The target was a DUF3872 domain-containing protein from Spirosoma.

Target sequence: MRPLLLSLLVSLLMLSCNTDSLTIQTQFPFTITNEPLPTTVKVGAPATFGITITPERLTSLSQYSLRWRNQTNTPGTLYIDYSNVVENKATALKTLTPTLRFTSSVAGSNNFELIITDQNNVSQTLNVTVTTNAQ

Starting minibinder sequence: SEEEELEEEEEEGLSPEEKEFRRRFRRREQQILAKNRKQTKEMKKEAKEQVRKMAKKNGFSPKQLKQMLKKVDQLFKKYFPQ

Here is the predicted structure of the unmutated complex.
């Protein structure tokens, strides 16, 4: 599809011309995808996976944050690269393709949500399931 | 047809699978950025065409048109950096 679907919004005052009437669209939708996850890992071992944020258009205002929420009663820890991400606290992303690691100290099925939010508070959610097995 | 530079990036302690995984995701991000740069060039050209058409329709002076085109350049530099 041609990028003409990404409109440049130009406001024209019929009786005047000044540069303040020129504006540009800076809000664009995005999608998120992930690689297939390992379905099963051992207790304490990381389930490593990546997500890809694909914006329709990237601008200098584009900023994405990640928040996660554990949906199961088992304890779990999520990392972006090597930094722990506190549950329900937004963490700014430095890349469109962050690498995530999930670990649990107990055996069980783990369901959690990844919530990606852009600079205009628009969000997309990815649901993830990882099973942890005893050693 | 050109990713040999990625083979030179090593991180100590990563398994071969983790190294390949990181390389693949880095490449994917570069593809997104490259597509965005290409679309930005096309979008800027079309935006300038729209400004020229508007100026002709509304009878703007050459000085007014020049100022509007300069503003388009400034907006793209500000919001759609390469």
């Amino acid at each position: 599809m041609r990028p003409l679907l990404l409109s440049l919004l130009v406001s024209l005052l019929m009786l005047s011309c000044n540069t303040d009437s020129l504006t540009i669209q800076t809000q664009f939708p995005f999608t998120i995808t992930n690689e297939p996850l390992p379905t099963t890992v051992k207790v304490g071992a990381p389930a490593t996976f990546g997500i890809t944020i694909t914006p329709e258009r990237l601008t200098s205002l584009s900023q994405y944050s990640l928040r996660w929420r554990n949906q199961t009663n088992t304890p779990g820890t999520l990392y972006i690269d090597y930094s722990n991400v506190v549950e329900n606290k937004a963490t700014a992303l430095k890349t469109l393709t962050p690498t995530l690691r999930f670990t649990s100290s107990v055996a069980g099925s783990n369901n959690f949500e990844l919530i990606i939010t852009d600079q205009n508070n628009v969000s997309q959610t990815l649901n993830v399931t990882v099973t942890t097995n005893a050693q | 047809s050109e990713e040999e530079e990625l083979e030179e990036e090593e991180e100590e302690g990563l398994s071969p699978e983790e190294k390949e995984f990181r390389r693949r995701f880095r490449r994917r991000e570069q593809q997104i950025l490259a597509k965005n740069r290409k679309q930005t060039k096309e979008m800027k050209k079309e935006a300038k065409e729209q400004v020229r058409k508007m100026a002709k329709k509304n009878g703007f002076s050459p000085k007014q048109l020049k100022q509007m085109l300069k503003k388009v350049d400034q907006l793209f530099k500000k919001y759609f950096p390469q």

All structures and outcomes here were computed by a model, and none was measured experimentally.

The first design carried E29->N and N36->Y, and predicted binding improved. Both positions lay in the binder's second helix. N36 had touched target L58 and hydrogen-bonded to its backbone, whereas Y36 bonded to the backbone of P55 and lay against P55, R57 and L58. N29 kept a hydrogen bond to target T95 and traded one with T97 for the L96 backbone. The broad tyrosine ring plausibly suited this target loop, though neither mutation was tested alone. This design became the incumbent.

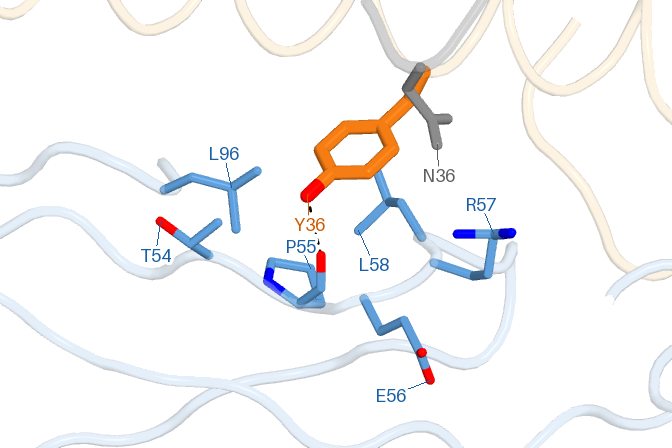
N36->Y near target P55, R57 and L58, with the old side chain gray, the new one orange and target residues blue. In every panel, a dashed line is a polar contact in that particular model; the text counts only contacts that most of the models share.

R22->K, Q39->M and E46->R made the next design far less likely to bind, by the model. In the incumbent, binder R22 hydrogen-bonded to target T99, Q39 rested on target R57, and E46 had no stable partner. The variant could not be placed reliably on the target, so the cause stayed unclear, and the mutations were dropped.

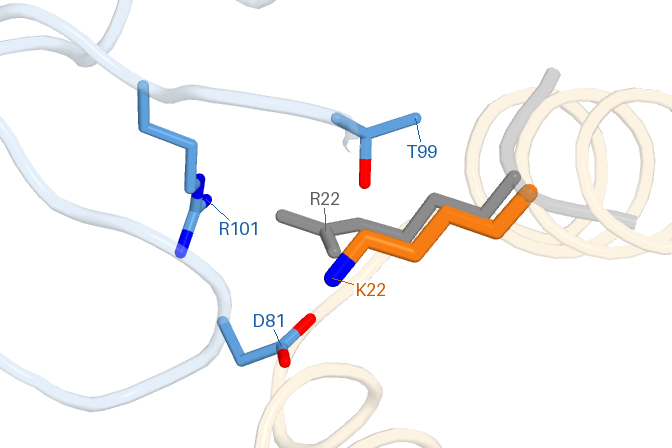
R22->K laid onto the earlier pose, near target D81, T99 and R101.

With K71->Y and Y79->N in the third helix, the design ranked lower. Binder Y79 had covered target I24, T26 and L61, but asparagine kept only the backbone hydrogen bond to S60. Y71 touched target V10 in place of T19 and L22, and the binder shifted. Losing nonpolar contact at either site could explain the decline, and the incumbent stayed.

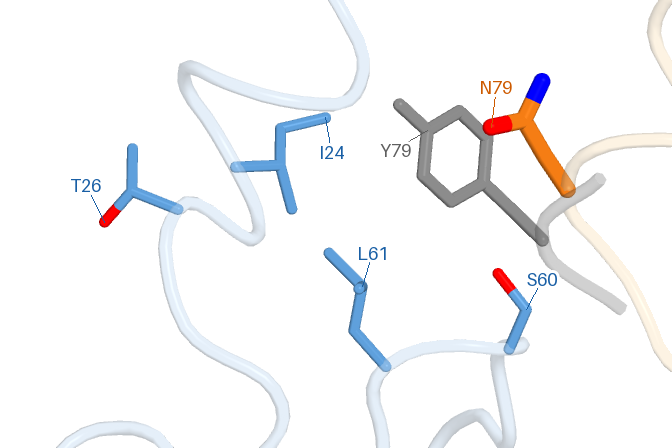
Y79->N with target I24, T26, S60 and L61.

E46->M with Q67->N sharply reduced predicted binding. Binder position 46 made no lasting contact before or after, and Q67 had only grazed target T19. The binder moved, losing the packing of its E18 on target T48 and its Q39 on target R57, but the mutated residues' own contacts did not explain so large a drop.

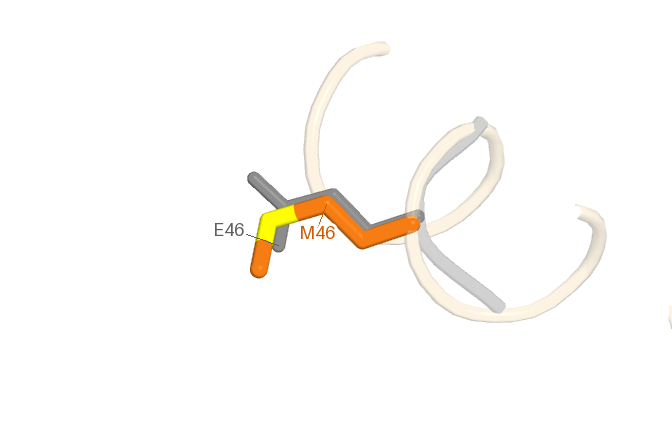
E46->M, with the old binder laid onto the new pose and no target residue near enough to draw.

The design combining I32->L, M54->E and F60->W ranked higher. Binder I32 had only brushed target T52, L96 and T97, while leucine, which branches farther from the backbone, settled against L96. E54 largely gave up methionine's contact with target M14, and W60 lay on target C17 as phenylalanine had. Binder F25, Y36 and M68 also gained packing, on target I51, L96 and C17 respectively. A closer nonpolar fit may have helped, though the credit could not be divided. All three mutations entered the incumbent.

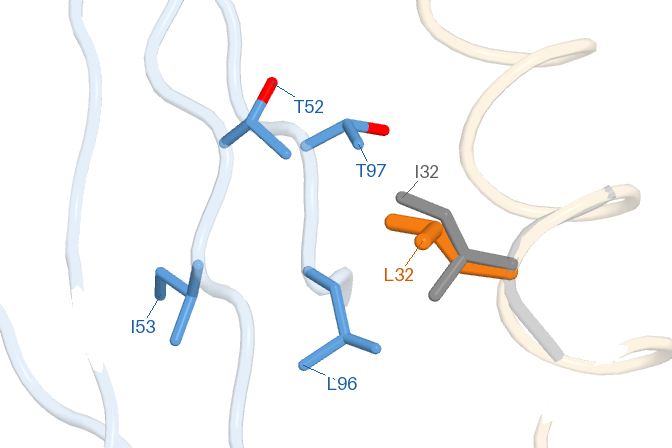
I32->L among target T52, I53, L96 and T97.

After E12->T, L14->Y and M43->W, predicted binding was essentially unchanged. Binder position 12 lost its contact with target Y82, while Y14 kept that contact and added R101. W43 spread over target S7, L8, I24, F28 and R57, where methionine had met L9 and R57. The wider contact brought no net benefit, and the incumbent stood.

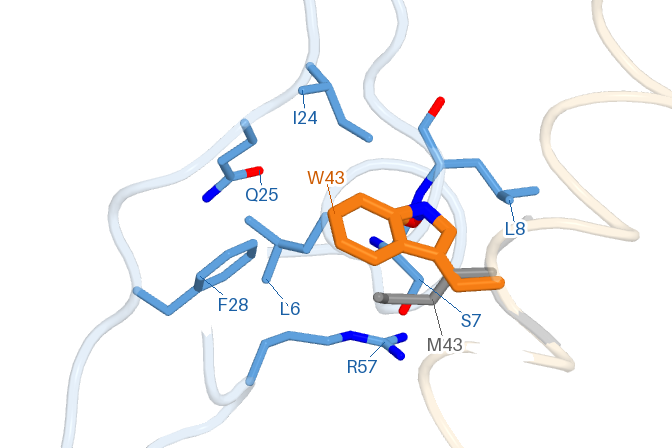
M43->W with target S7, L8, I24, F28 and R57.

A design with F21->L, R23->K and F25->M ranked level with the incumbent and was set aside. Binder F21 had spanned target L37, T48, F49, G50 and T99, of which leucine retained T48 and F49. M25 kept most of phenylalanine's contacts, including target E35, G50 and I51 and a backbone hydrogen bond to T97. Position 23 touched the target in neither form. This strand surface apparently accepted nonpolar side chains without rings.

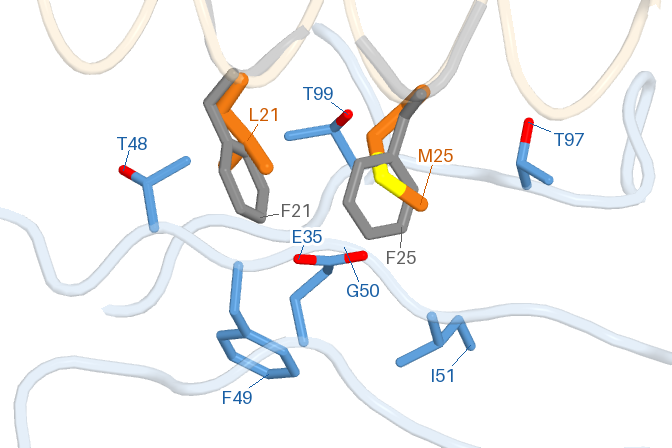
F21->L and F25->M against target E35, T48, F49, G50, I51 and T97.

F21->L and F25->M without the mutation at 23 again left predicted binding about the same. The contacts were similar, with binder L21 also reaching target T99, so R23->K had evidently mattered little. In both designs binder R22 lost its hydrogen bond to target T99 and touched Y82, suggesting that this bond was replaceable.

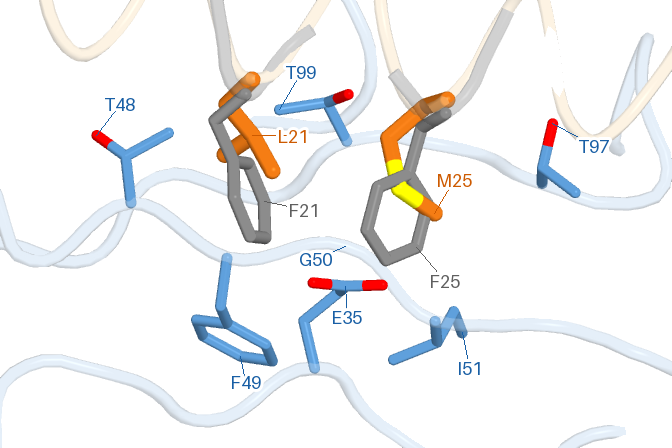
F21->L and F25->M near target T48, F49, G50, T97 and T99.

Q67->R and V72->A gave a design that ranked far lower, with no dependable placement on the target. Binder Q67 and V72 had made only glancing contact with target T19 and L22, which offered little explanation. Shrinking the valine might have loosened the binder's own packing, but this was conjecture.

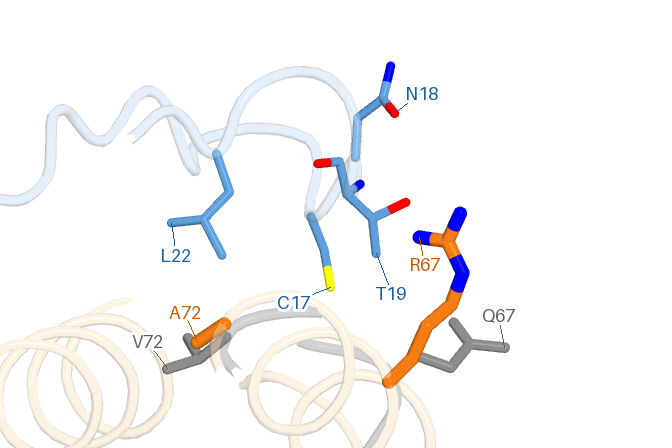
Q67->R and V72->A laid onto the earlier pose, near target C17, N18, T19 and L22.

Mutating R24->N, Q50->L and M68->W greatly reduced predicted binding. In the incumbent, binder R24 formed a salt bridge with target E35, M68 nestled against target C17, N18, T19 and L22, and Q50 had no regular partner. The model found no convincing complex. Removing the charge pair or forcing in a bulky tryptophan could each have been responsible.

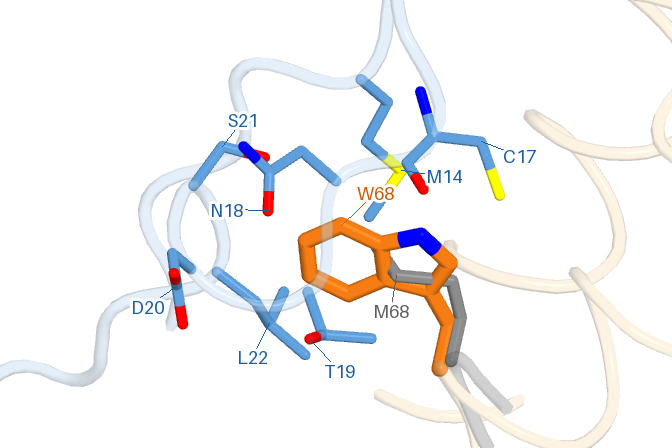
M68->W laid onto the earlier pose, near target C17, N18, T19 and L22.

The pair E46->K and M68->F was also much less likely to bind, by the model, and its position on the target was uncertain. In the current incumbent, binder E46 touched target L6. Lysine reversed its charge, while phenylalanine put a rigid ring where flexible methionine had fitted against target C17 and L22. The two effects could not be separated.

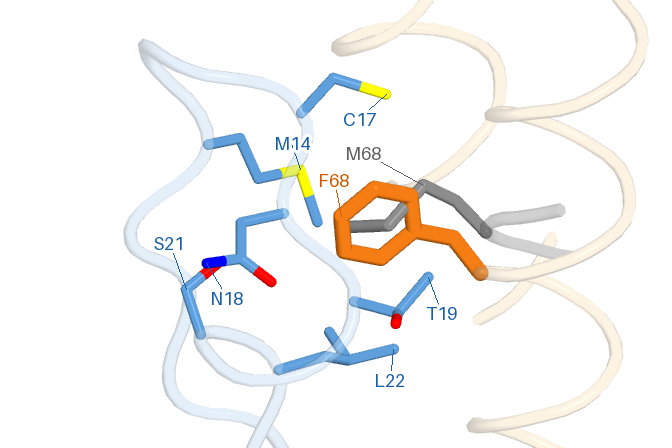
M68->F laid onto the earlier pose, near target C17, N18, T19 and L22.

With E46->M and P81->R, the design ranked far lower and yielded no trustworthy complex. Binder P81 had lain on target L58 and T59, and arginine may have fitted poorly there. However, all designs that replaced binder E46 had now fared badly, each with different companions. That cast suspicion on losing the glutamate, although its modest contact with target L6 did not reveal why.

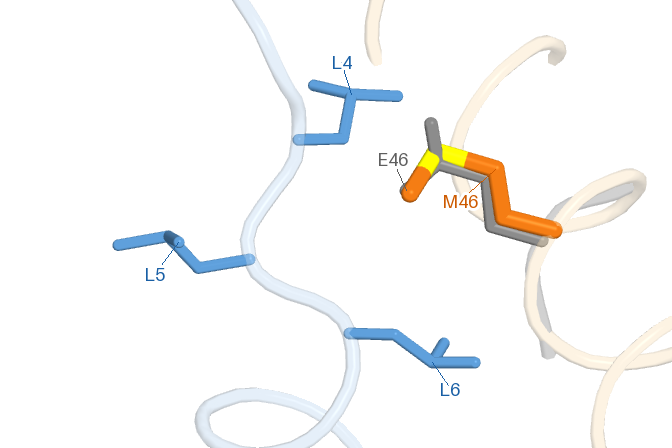
E46->M laid onto the earlier pose, beside target L4, L5 and L6.

E12->W and R26->Y made no appreciable difference to predicted binding. Tryptophan in the binder's first helix touched the target's Y79 as well as its Y82, while Y26 skimmed target T97 just as arginine had. Extra aromatic contact in this region seemed to earn little, and the incumbent was retained.

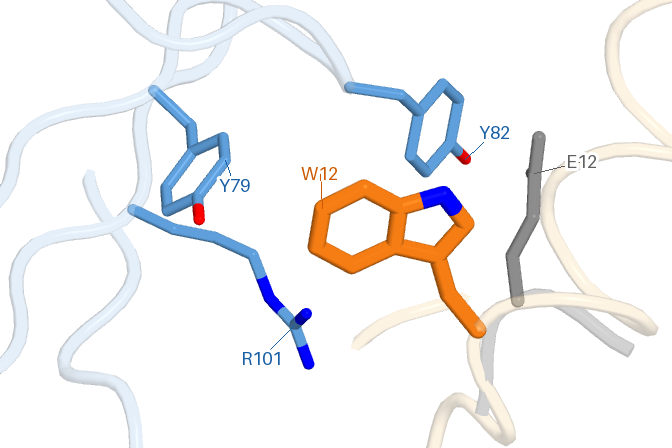
E12->W with target Y79, Y82 and R101.

A design bearing N29->D and M68->Y was about as likely to bind as the incumbent, by the model, and was not adopted. Binder D29 preserved the hydrogen bonds to target T95 and the L96 backbone. Y68 kept methionine's packing on target T19 and L22 and hydrogen-bonded to the backbone of C17 and N18. A ring could therefore fit here. Either the hydroxyl made it acceptable, or the earlier declines with tryptophan and phenylalanine came from their accompanying mutations.

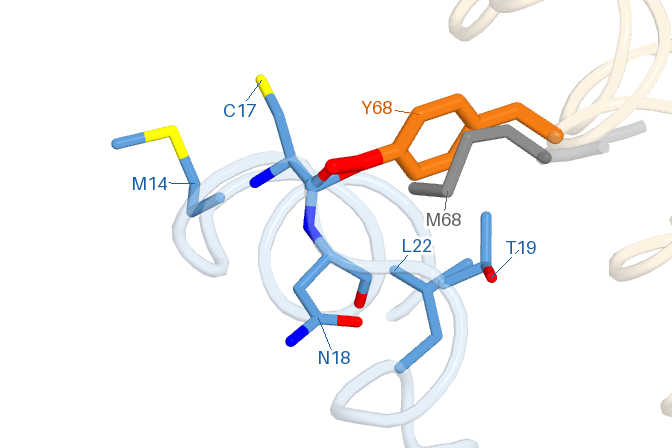
M68->Y with target C17, N18, T19 and L22.

Predicted binding fell steeply with E18->M, R26->L and Y36->F. Binder E18 had provided a hydrogen bond to target T48 and a salt bridge to R101, and Y36 a hydrogen bond to the target P55 backbone. R26 had scarcely reached the target. No reliable complex emerged, but methionine and phenylalanine lacked the polar groups for those bonds, a plausible reason for the loss.

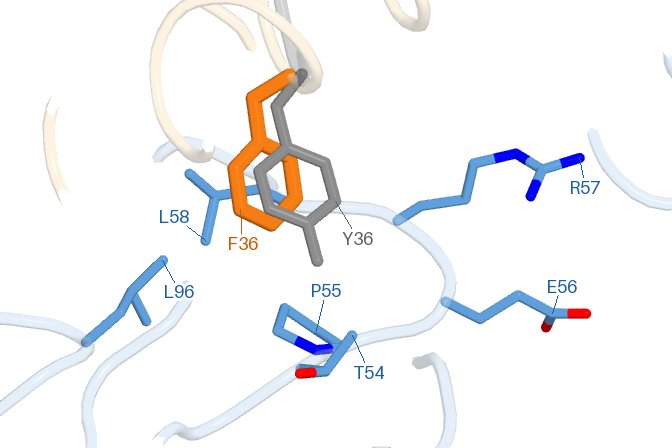
Y36->F laid onto the earlier pose, near target P55, R57, L58 and L96.

N29->E and E54->M, which restored two starting residues, left the ranking about the same. Binder E29 made the same hydrogen bonds as asparagine, and M54 packed against target L12 and M14. This hinted that the earlier gains owed more to Y36 and to L32 or W60, although the two reversions could have offset each other. The incumbent kept N29 and E54.

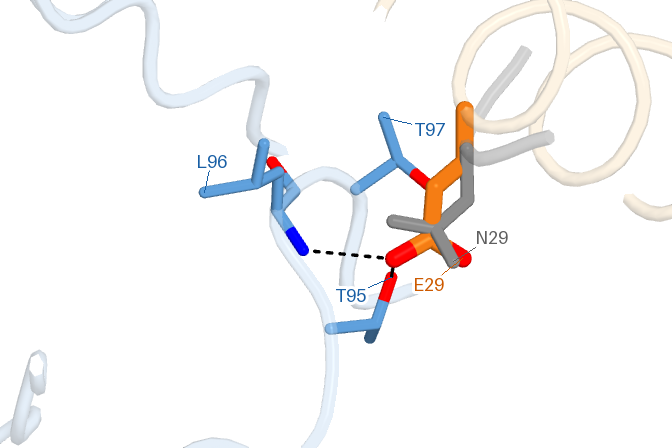
N29->E with target T95, L96 and T97.

The combination L32->E, A47->L and Q64->N ranked far lower, and the model could not settle on a complex. Binder L32 had leaned on target L96, A47 had lightly touched L6 and V10, and Q64 had rested on C17. A charge against a leucine was a likely liability, but crowding at 47 or a shorter reach at 64 could also have contributed.

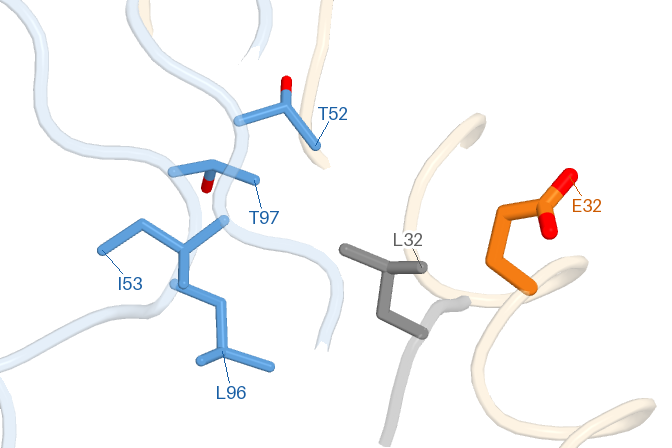
L32->E laid onto the earlier pose, near target T52, I53, L96 and T97.

Pairing F21->L with Q67->R left predicted binding unaltered overall. Binder L21 again covered less than phenylalanine, touching target T48, F49 and T99. R67 formed a salt bridge with target D20, while binder W60, Q64 and M68 lost contact with target C17. Since arginine was tolerated here, V72->A became the likelier cause of the earlier drop. Neither mutation was kept.

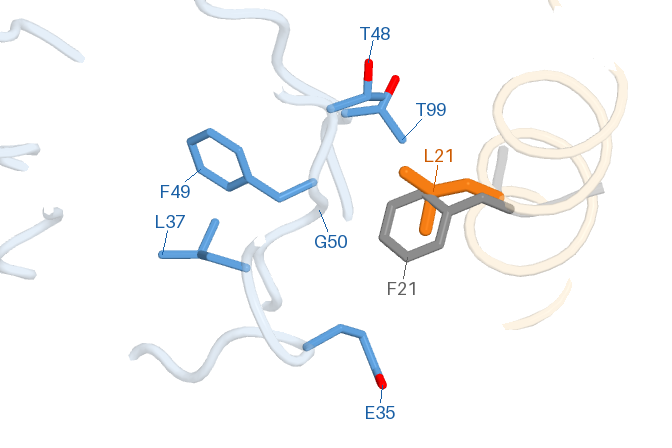
F21->L near target L37, T48, F49 and T99.

With N58->R and F76->Y, the design ranked alongside the incumbent, which remained in place. Binder position 58 only grazed target M14 and L15 with either side chain, and Y76 packed on target I24 as phenylalanine had. The added charge and hydroxyl appeared to find no useful partner.

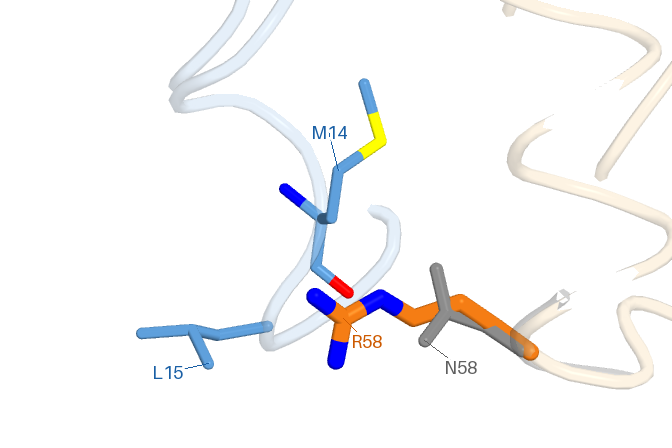
N58->R beside target M14 and L15.

The best design overall was thus the incumbent carrying E29->N, I32->L, N36->Y, M54->E and F60->W. It ranked far higher than the starting binder, and its interface was predicted with confidence.

Final sequence: SEEEELEEEEEEGLSPEEKEFRRRFRRRNQQLLAKYRKQTKEMKKEAKEQVRKEAKKNGWSPKQLKQMLKKVDQLFKKYFPQ

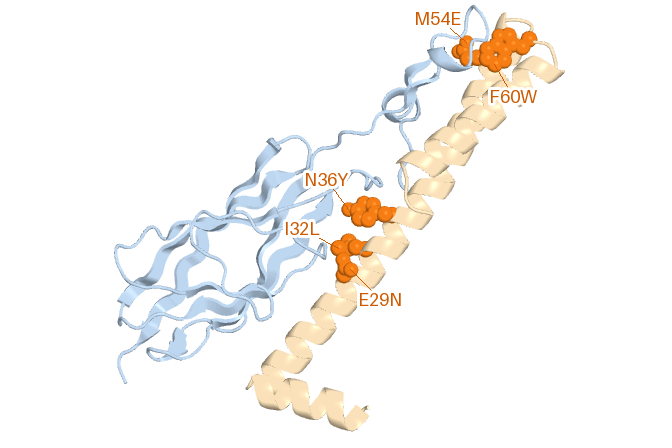
The final complex, with the target pale blue, the binder pale orange and side chains that differ from the start as orange spheres.

The predictions favored a second helix that combined nonpolar packing with well-placed polar groups. Binder positions 21 and 25 suited sizeable hydrophobic residues against the target strands around T48 to I51, with leucine and methionine serving about as well as phenylalanine. Position 29 accepted asparagine, aspartate or glutamate, each hydrogen-bonding to target T95. The best design placed leucine at 32 against target L96, and tyrosine at 36 along target P55 to L58. Its E18 paired with target R101, and its R24 and R28 with target E35.

Around the third helix, the predictions favored methionine or tyrosine at binder position 68 beside target T19 and L22, and aromatic residues at 76, 79 and 80 around target I24.

The mutations to avoid were less certain, because they came in groups. Lower-ranked designs had removed the charges of binder E18 or R24, lost the Y36 hydroxyl, put a charge at 32, shrunk V72 or Y79, or replaced E46. Larger side chains at binder positions 12, 26, 43 and 58 brought no predicted gain, even where they touched more of the target.